# Tuning an antibody Fv against a DUF721 protein

An arginine on a helix of the target sits where the two chains of this antibody meet, within reach of both CDR3 loops. The target is a DUF721 domain-containing protein from Candidatus Curtissbacteria, and the sequence shown may be one domain of it. All structures and binding effects here are a prediction model's calls, not measurements.

Target sequence: MFTRIGSILKTTPGGRRNSGSFLALQVRQAAKGILDKILNDYPEDFAKKVKVKTFKGGVLTVVAPQLMSAELHMRSSGLKKDINKVLGNKLVNGIRFKSS

Starting Fv: VH: QVQLVQSGAEVKKPGSSVKVSCKASGYTFTSRFINWVRQAPGQGLEWMGEINPKNGNTYYNEKFKAKATITADKSTSTAYMELSSLRSEDTAVYYCARMVNLNFDAKSYWGQGTTVTVSS VL: DIQMTQSPSSLSASVGDRVTITCRASQDVNKLLNWYQQKPGKAPKLLIYYANKLQSGVPSRFSGSGSGTDFTFTISSLQPEDIATYFCQQSGYIEPTFGGGTKVEIK

Co-folded model of the target and the binder:
Amino acid sequence: MFTRIGSILKTTPGGRRNSGSFLALQVRQAAKGILDKILNDYPEDFAKKVKVKTFKGGVLTVVAPQLMSAELHMRSSGLKKDINKVLGNKLVNGIRFKSS
Amino acid sequence: QVQLVQSGAEVKKPGSSVKVSCKASGYTFTSRFINWVRQAPGQGLEWMGEINPKNGNTYYNEKFKAKATITADKSTSTAYMELSSLRSEDTAVYYCARMVNLNFDAKSYWGQGTTVTVSS
Amino acid sequence: DIQMTQSPSSLSASVGDRVTITCRASQDVNKLLNWYQQKPGKAPKLLIYYANKLQSGVPSRFSGSGSGTDFTFTISSLQPEDIATYFCQQSGYIEPTFGGGTKVEIK
Repeated sequence: MFTRIGSILKTTPGGRRNSGSFLALQVRQAAKGILDKILNDYPEDFAKKVKVKTFKGGVLTVVAPQLMSAELHMRSSGLKKDINKVLGNKLVNGIRFKSS
Repeated sequence: QVQLVQSGAEVKKPGSSVKVSCKASGYTFTSRFINWVRQAPGQGLEWMGEINPKNGNTYYNEKFKAKATITADKSTSTAYMELSSLRSEDTAVYYCARMVNLNFDAKSYWGQGTTVTVSS
Repeated sequence: DIQMTQSPSSLSASVGDRVTITCRASQDVNKLLNWYQQKPGKAPKLLIYYANKLQSGVPSRFSGSGSGTDFTFTISSLQPEDIATYFCQQSGYIEPTFGGGTKVEIK
């Protein structure tokens, strides 16, 4: 389904410490791909202001203008489920929206 | 006014293919996704997939991923869906549509539908 | 995948009757739920979006309510031109899914 998003990065050399960092990148990449689809309904000037900032402790942080944050919040359970489906695991436990 | 105008009805033999067109007018073609939805006789609606005409990226319902190929031509503002290896179960009306996803631009536009009949 | 369970599958009512159709989502969709009318041989027409907002040009006898997983569509006074099949559709997830439809007929 999402063959052009959610690509898995290869394990970096050294392995151990990079597992957490690599996982965060995979989660953020999957999130960006799904947000790109959702945000295509917005004018490009609005959509490009939405950023996937961090993934830490099972919580994904997304930064967006205040009105867009409210709209995205209404989709937070759907967004969480879609990201976890692309990843094949329940890695995202929450999504935090911050105003830019 | 926004319009989506589809190609005419098709009668096909099993094993053949068909390419349905959806010509958009009245808006900037590249600004919105085009969705494809099927409706088998007497049945409900099934979302098949969509395309972002700006960059050609597609998303498919897994059920239809091997059956359908969705494309778009920016120069003619036309989206296409090709159905391959047709079987009698592919007999349906196929719609292209702009669908409402958010509260921001709450307008929906559907093509008139293209009936594809596959004789067994 | 989000399954939409629509009830009833068909109904018959008299002109002037109140008609109620329900739709249940298998997961929370918040208020991201649409209602369509489809007349024979025609494409679906959006009537209600965001659970309860009436699309421009749609008669006020049509209304919607609900949030989360349980939604209701109401025709307050059925008219002859309302003979159609009605569908719910969720937009709370990246793949839209539709209810099975409710065929509404006049007795």

Numbering runs sequentially along each chain, without an antibody numbering scheme. Binder residues are marked VH or VL, and unmarked residues belong to the target.

In the starting model, that arginine, R75, hydrogen bonds to the backbones of VH N101 and VL S91, while VH L102 and VL L32 rest against it. Nearby, VH E50 forms a salt bridge with target K37. Each candidate is compared with the parent sequence, meaning the best design so far.

## VL Y93→N

Can a small amide stand in for an aromatic ring in CDR-L3?

Result: Predicted affinity is lower. The tyrosine lies against target G78 and K81, whereas the asparagine candidate cannot be placed with confidence. Glycine leaves an open patch on a helix, which a flat ring plausibly covers better than a short polar group.

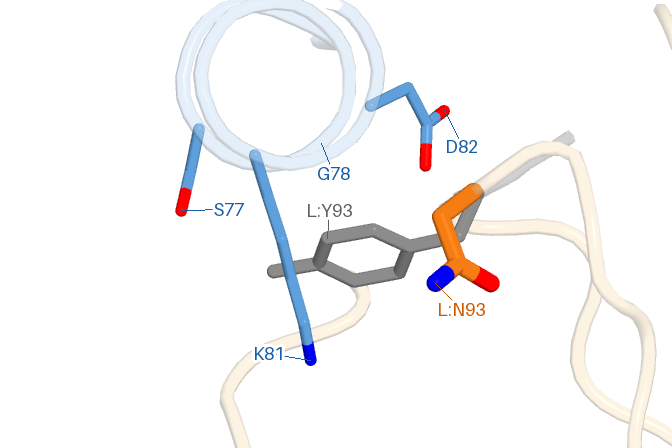
VL Y93→N, with the old side chain gray, the new one orange and target S77, G78, K81 and D82 blue. Throughout, dashed lines are the polar contacts of just the one model drawn; a bond that most other predictions lack is treated as absent in the text.

## VL L32→I

What happens when a CDR-L1 leucine becomes its isomer?

Result: The calculation disfavors it. Both side chains touch target R75, so the contacts do not explain the drop. Isoleucine branches closer to the backbone and may fit this spot less comfortably.

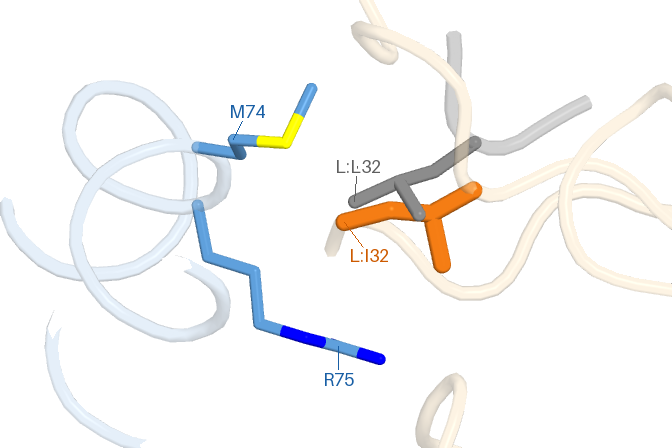
VL L32→I beside target M74 and R75.

## VH N103→I

How does a hydrophobic replacement for this CDR-H3 asparagine fare?

Result: Predicted affinity is about the same, and the parent sequence stays. A backbone hydrogen bond to target E71 gives way to packing against E71 and M74. Meanwhile, VH F104 trades target P43 for L67, and VL E95 loses its salt bridge to K85. The gains and losses may simply cancel.

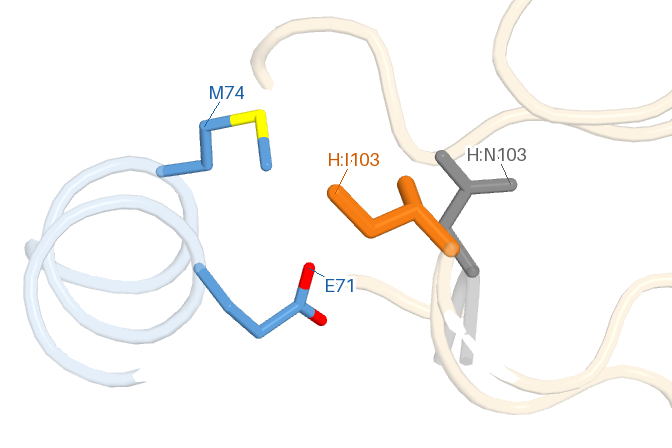
VH N103→I with target E71 and M74.

## VL Y93→W

What does a larger aromatic group do in CDR-L3?

Result: It is strongly disfavored by the calculation. Where tyrosine settles onto target G78 and K81, tryptophan yields no reliable binding arrangement. Aromatic character alone seems insufficient, and the size of the ring or its hydroxyl may matter.

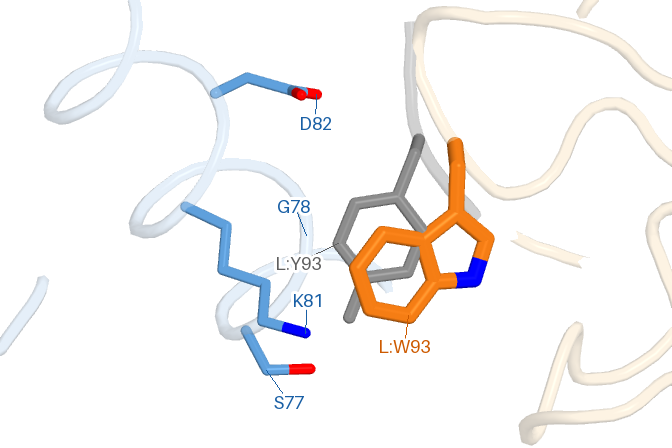
VL Y93→W near target S77, G78, K81 and D82.

## VL Y93→P

How does the same position respond to proline?

Result: Predicted affinity is far lower. The model cannot settle on how this candidate docks, so its contacts are uncertain. Proline removes the aromatic surface that covers target G78 and K81 and also constrains the loop backbone, and either could contribute.

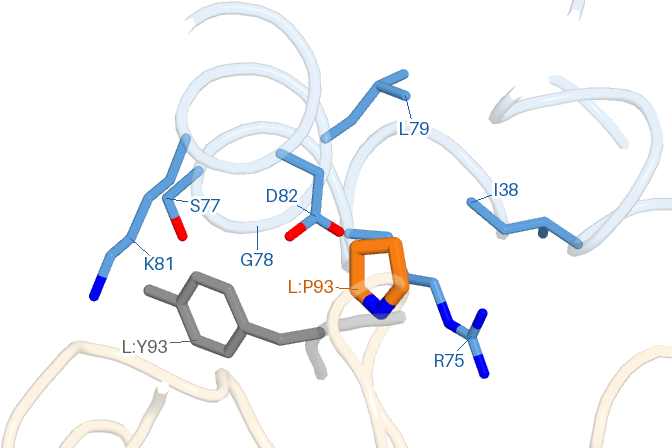
VL Y93→P laid onto the earlier design's pose, with target R75, G78, K81 and D82.

## VH Y59→Q

Does it matter if a CDR-H2 tyrosine becomes glutamine?

Result: The calculation is essentially indifferent, and the mutation is not kept. Tyrosine leans on target F2, while glutamine only grazes K37. VH R32 gains a salt bridge to D41 and VH N103 a hydrogen bond to E71, but VH L102 leaves R75 and VL E95 leaves K85. The ring's contact with F2 appears dispensable.

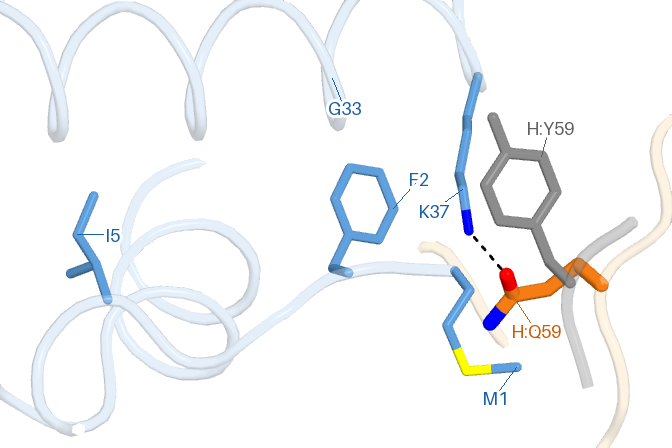
VH Y59→Q with target F2, G33 and K37.

## VH N101→H

What follows when an amide in CDR-H3 becomes an imidazole ring?

Result: Predicted affinity falls. Histidine keeps a hydrogen bond to target D41 and presses against it, but the backbone hydrogen bond to R75 disappears. So does the bond from VL N30 to the backbone of M74. Accommodating the larger ring may disturb how the loops meet that helix.

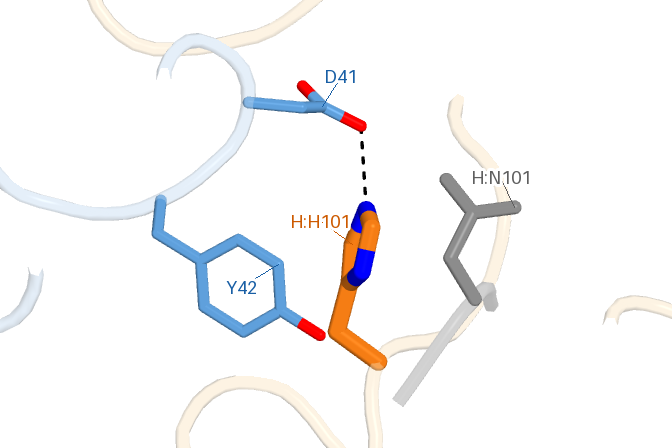
VH N101→H near target D41 and Y42, with the old binder laid onto the new pose.

## VL G92→I

What is the effect of giving a CDR-L3 glycine a branched side chain?

Result: The candidate is disfavored by the calculation. Glycine just brushes target G78, and isoleucine skims M74, R75, S77, G78 and D82 without firmly engaging any. The added bulk seems to buy little, and the loop may miss glycine's backbone freedom.

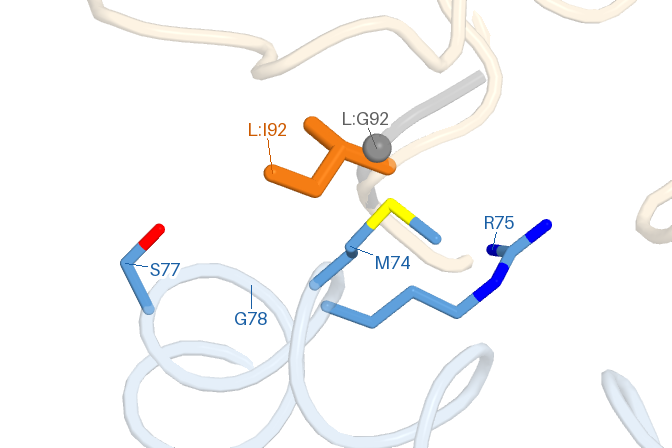
VL G92→I alongside target M74, R75, S77 and G78.

## VH R32→F

Can phenylalanine take the place of arginine in CDR-H1?

Result: Predicted affinity is lower than for the parent sequence. Either residue sits against target D41, so the contacts show no clear cause. One reasonable inference is that a positive side chain suits this acidic neighbor better than a nonpolar ring.

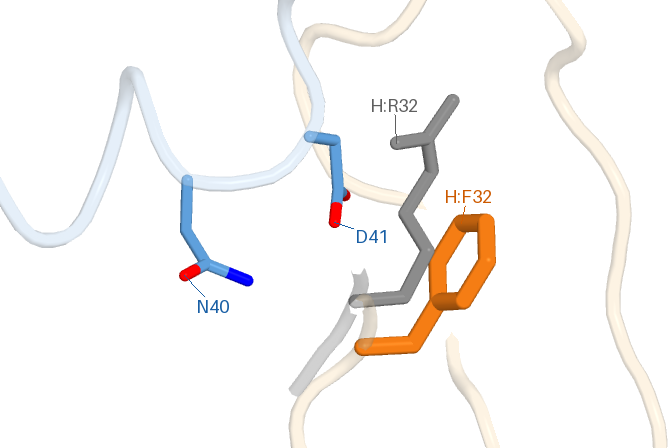
VH R32→F next to target N40 and D41.

## VH F104→Y

What does adding a hydroxyl to this CDR-H3 ring change?

Result: The calculation favors it, and this candidate becomes the parent sequence. Tyrosine retains phenylalanine's packing against target Y42 and P43 and extends it to D41 and F46. VH N103 also gains a hydrogen bond to E71. The hydroxyl has no evident bonding partner, so the benefit may come from how the ring seats against this partly polar stretch.

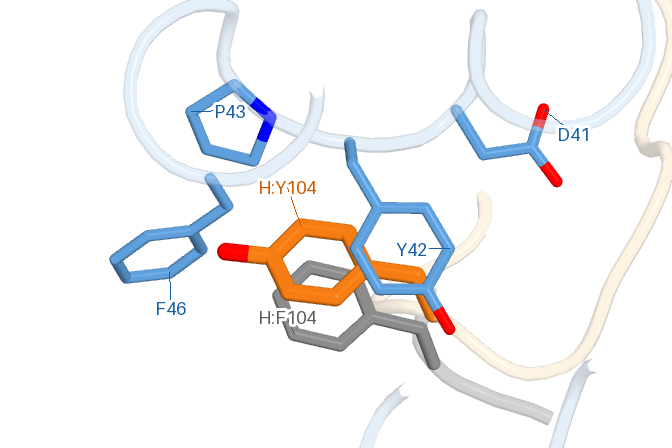
VH F104→Y with target D41, Y42, P43 and F46.

## VL S91→T

How does an extra methyl group on this CDR-L3 serine play out?

Result: Predicted affinity drops. The backbone hydrogen bond to target R75 survives, but CDR-H3 rearranges. VH N101 gains a backbone bond to R75 while losing its hold on K37, I38 and D41, and VH L102 picks up D41 and E71. The cost may therefore be paid indirectly, on the other chain.

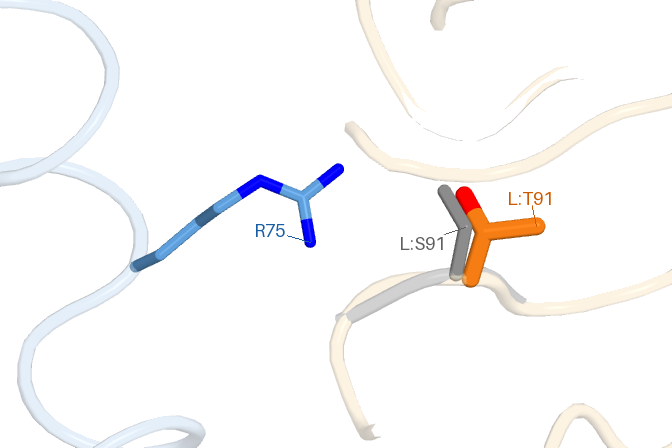
VL S91→T beside target R75.

## VL L32→I with VH Y104 in place

How does the CDR-L1 isoleucine behave in the updated parent sequence?

Result: Here it is heavily disfavored by the calculation. Isoleucine still meets target R75 as leucine does, but VH N101 loses its packing against I38 and its hydrogen bond to D41. Branching near the backbone may unsettle the neighboring heavy-chain loop even though the local contact persists.

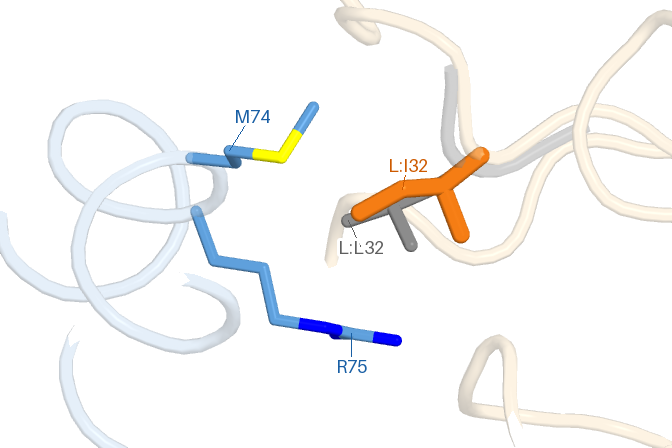
VL L32→I with target M74 and R75.

## VH M99→F

What if a flexible methionine at the base of CDR-H3 becomes a rigid ring?

Result: Predicted affinity is lower. Methionine makes only glancing contact with target D41, and phenylalanine finds no consistent partner. The pose shifts: VH R32 moves from N40 to D41, VH L102 reaches E71, and VH F33 loses D36. This position may matter more for supporting the loop than for touching the target.

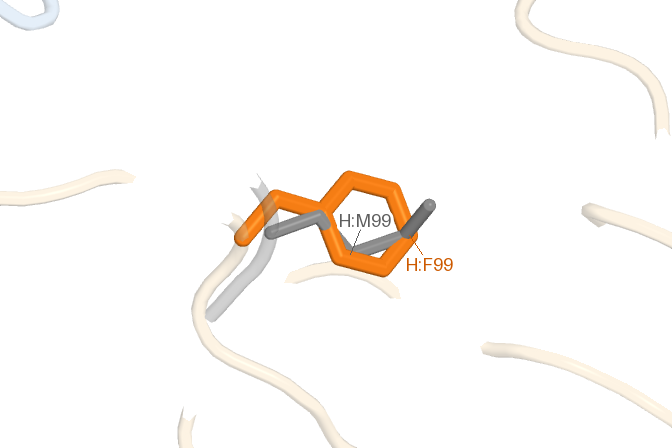
VH M99→F with the old binder laid onto the new pose and no target residue close enough to draw.

## VL Y93→I

Can an aliphatic side chain do the job of the CDR-L3 tyrosine?

Result: Predicted affinity is much lower. Isoleucine abandons target G78 and K81 for I34, I38, L79 and D82, and its backbone bonds to K37. Among other changes, VH N101 loses I38 and D41, and VH S31 loses its backbone bond to N40. The new hydrophobic contacts look appealing but apparently cannot replace tyrosine's fit on the helix.

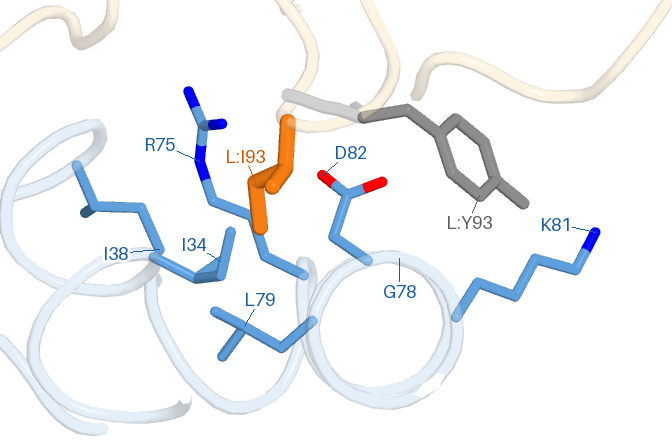
VL Y93→I among target I34, I38, G78, L79, K81 and D82.

## VH L102→S

What comes of exchanging a CDR-H3 leucine for a small polar residue?

Result: Predicted affinity is higher, and the mutation joins VH F104→Y in the parent sequence. Leucine lies against target I38, Y42 and R75, with a backbone hydrogen bond to D41. Serine gives up that packing to sit against D41 and hydrogen bond with it.

VH R32 also turns from N40 to a salt bridge with D41, and VH N52 bonds to D36, although VH F33 loses a backbone bond to N40. A small hydroxyl is a natural partner for a carboxylate, and it may let the surrounding polar groups line up better.

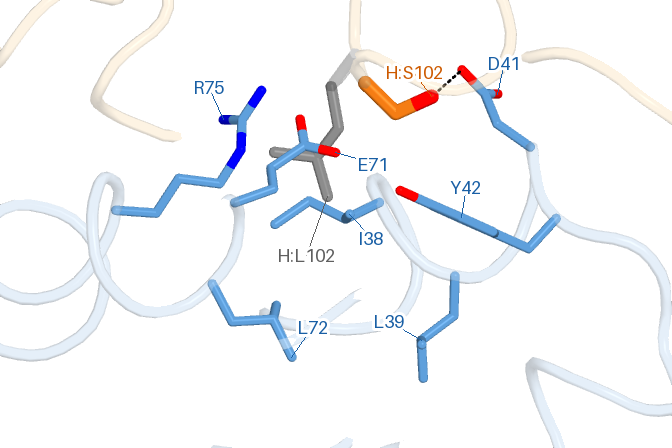
VH L102→S with target I38, D41, Y42 and R75.

## VL I94→L

Does moving the branch point of this CDR-L3 side chain make a difference?

Result: Predicted affinity is essentially unchanged, so isoleucine stays. Leucine preserves the backbone hydrogen bonds to target K37 and D82 and the packing against D82, and adds I34. Elsewhere polar contacts reshuffle, with VL E95 gaining K85 and VH N52 losing D36, for example. Backbone bonding may be what counts here, and both isomers provide it.

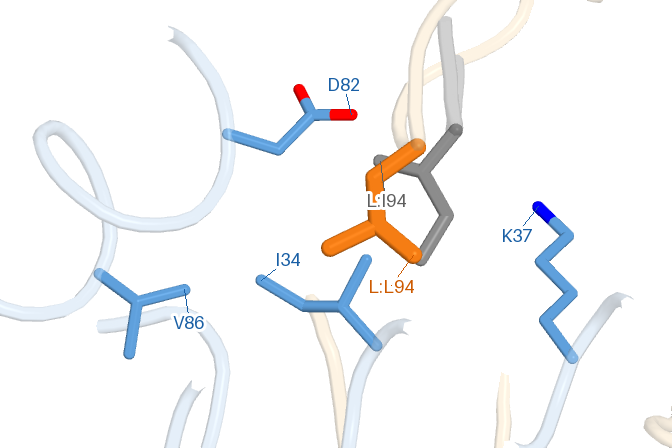
VL I94→L near target I34, K37, D82 and V86.

## VL L32→Q

How does a polar amide compare with leucine in CDR-L1?

Result: The calculation rates the two about equally, and the parent sequence is retained. Leucine contacts target M74 and R75, while glutamine stays against R75 and hydrogen bonds to it and to E71. CDR-H3 gains backbone bonds to D41 as CDR-H2 loses bonds to D36 and N40. Given the isoleucine results, shape near the backbone seems more important here than polarity.

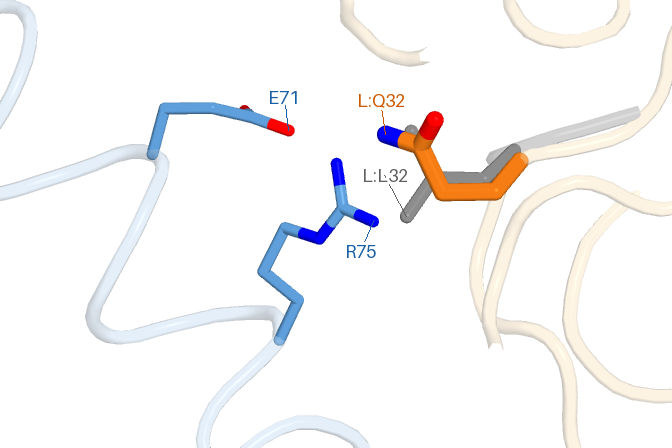
VL L32→Q by target E71 and R75, with the old binder laid onto the new pose.

## The final design: VH L102→S + VH F104→Y

The best design carries these two CDR-H3 mutations, and its predicted affinity is far higher than that of the starting Fv. Its interface is modelled with confidence.

Final Fv: VH: QVQLVQSGAEVKKPGSSVKVSCKASGYTFTSRFINWVRQAPGQGLEWMGEINPKNGNTYYNEKFKAKATITADKSTSTAYMELSSLRSEDTAVYYCARMVNSNYDAKSYWGQGTTVTVSS VL: DIQMTQSPSSLSASVGDRVTITCRASQDVNKLLNWYQQKPGKAPKLLIYYANKLQSGVPSRFSGSGSGTDFTFTISSLQPEDIATYFCQQSGYIEPTFGGGTKVEIK

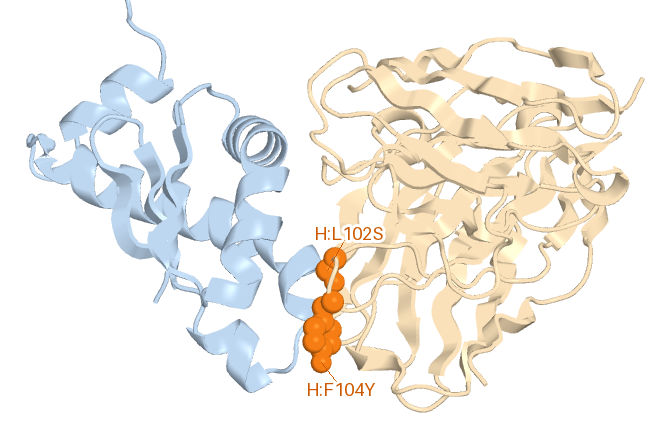
The whole final complex, with the target pale blue, the binder pale orange and the side chains of VH S102 and VH Y104 as orange spheres.

## What this target wants from a binder

Around target D41, the predictions favor polar partners: a small hydrogen bond donor at VH 102 and a positive arginine at VH 32. Next door, they prefer tyrosine to phenylalanine at VH 104, lying against target Y42 and P43.

Along the helix bearing R75, they favor tyrosine at VL 93 over target G78 and K81, and leucine or glutamine at VL 32. Backbone hydrogen bonds run from VH N101 and VL S91 to R75, and from VL I94 to K37 and D82. VH F33 and VH E50 engage K37 in both the starting and final models, although no candidate tests them.

The calculations argue against replacing VL Y93, placing isoleucine at VL 32, or adding bulk at VL S91, VL G92, VH M99 and VH N101. VH 59, VH 103 and VL 94 each tolerate the one alternative tried. Overall, the predictions favor well-seated tyrosines and compact polar residues over simply adding hydrophobic surface.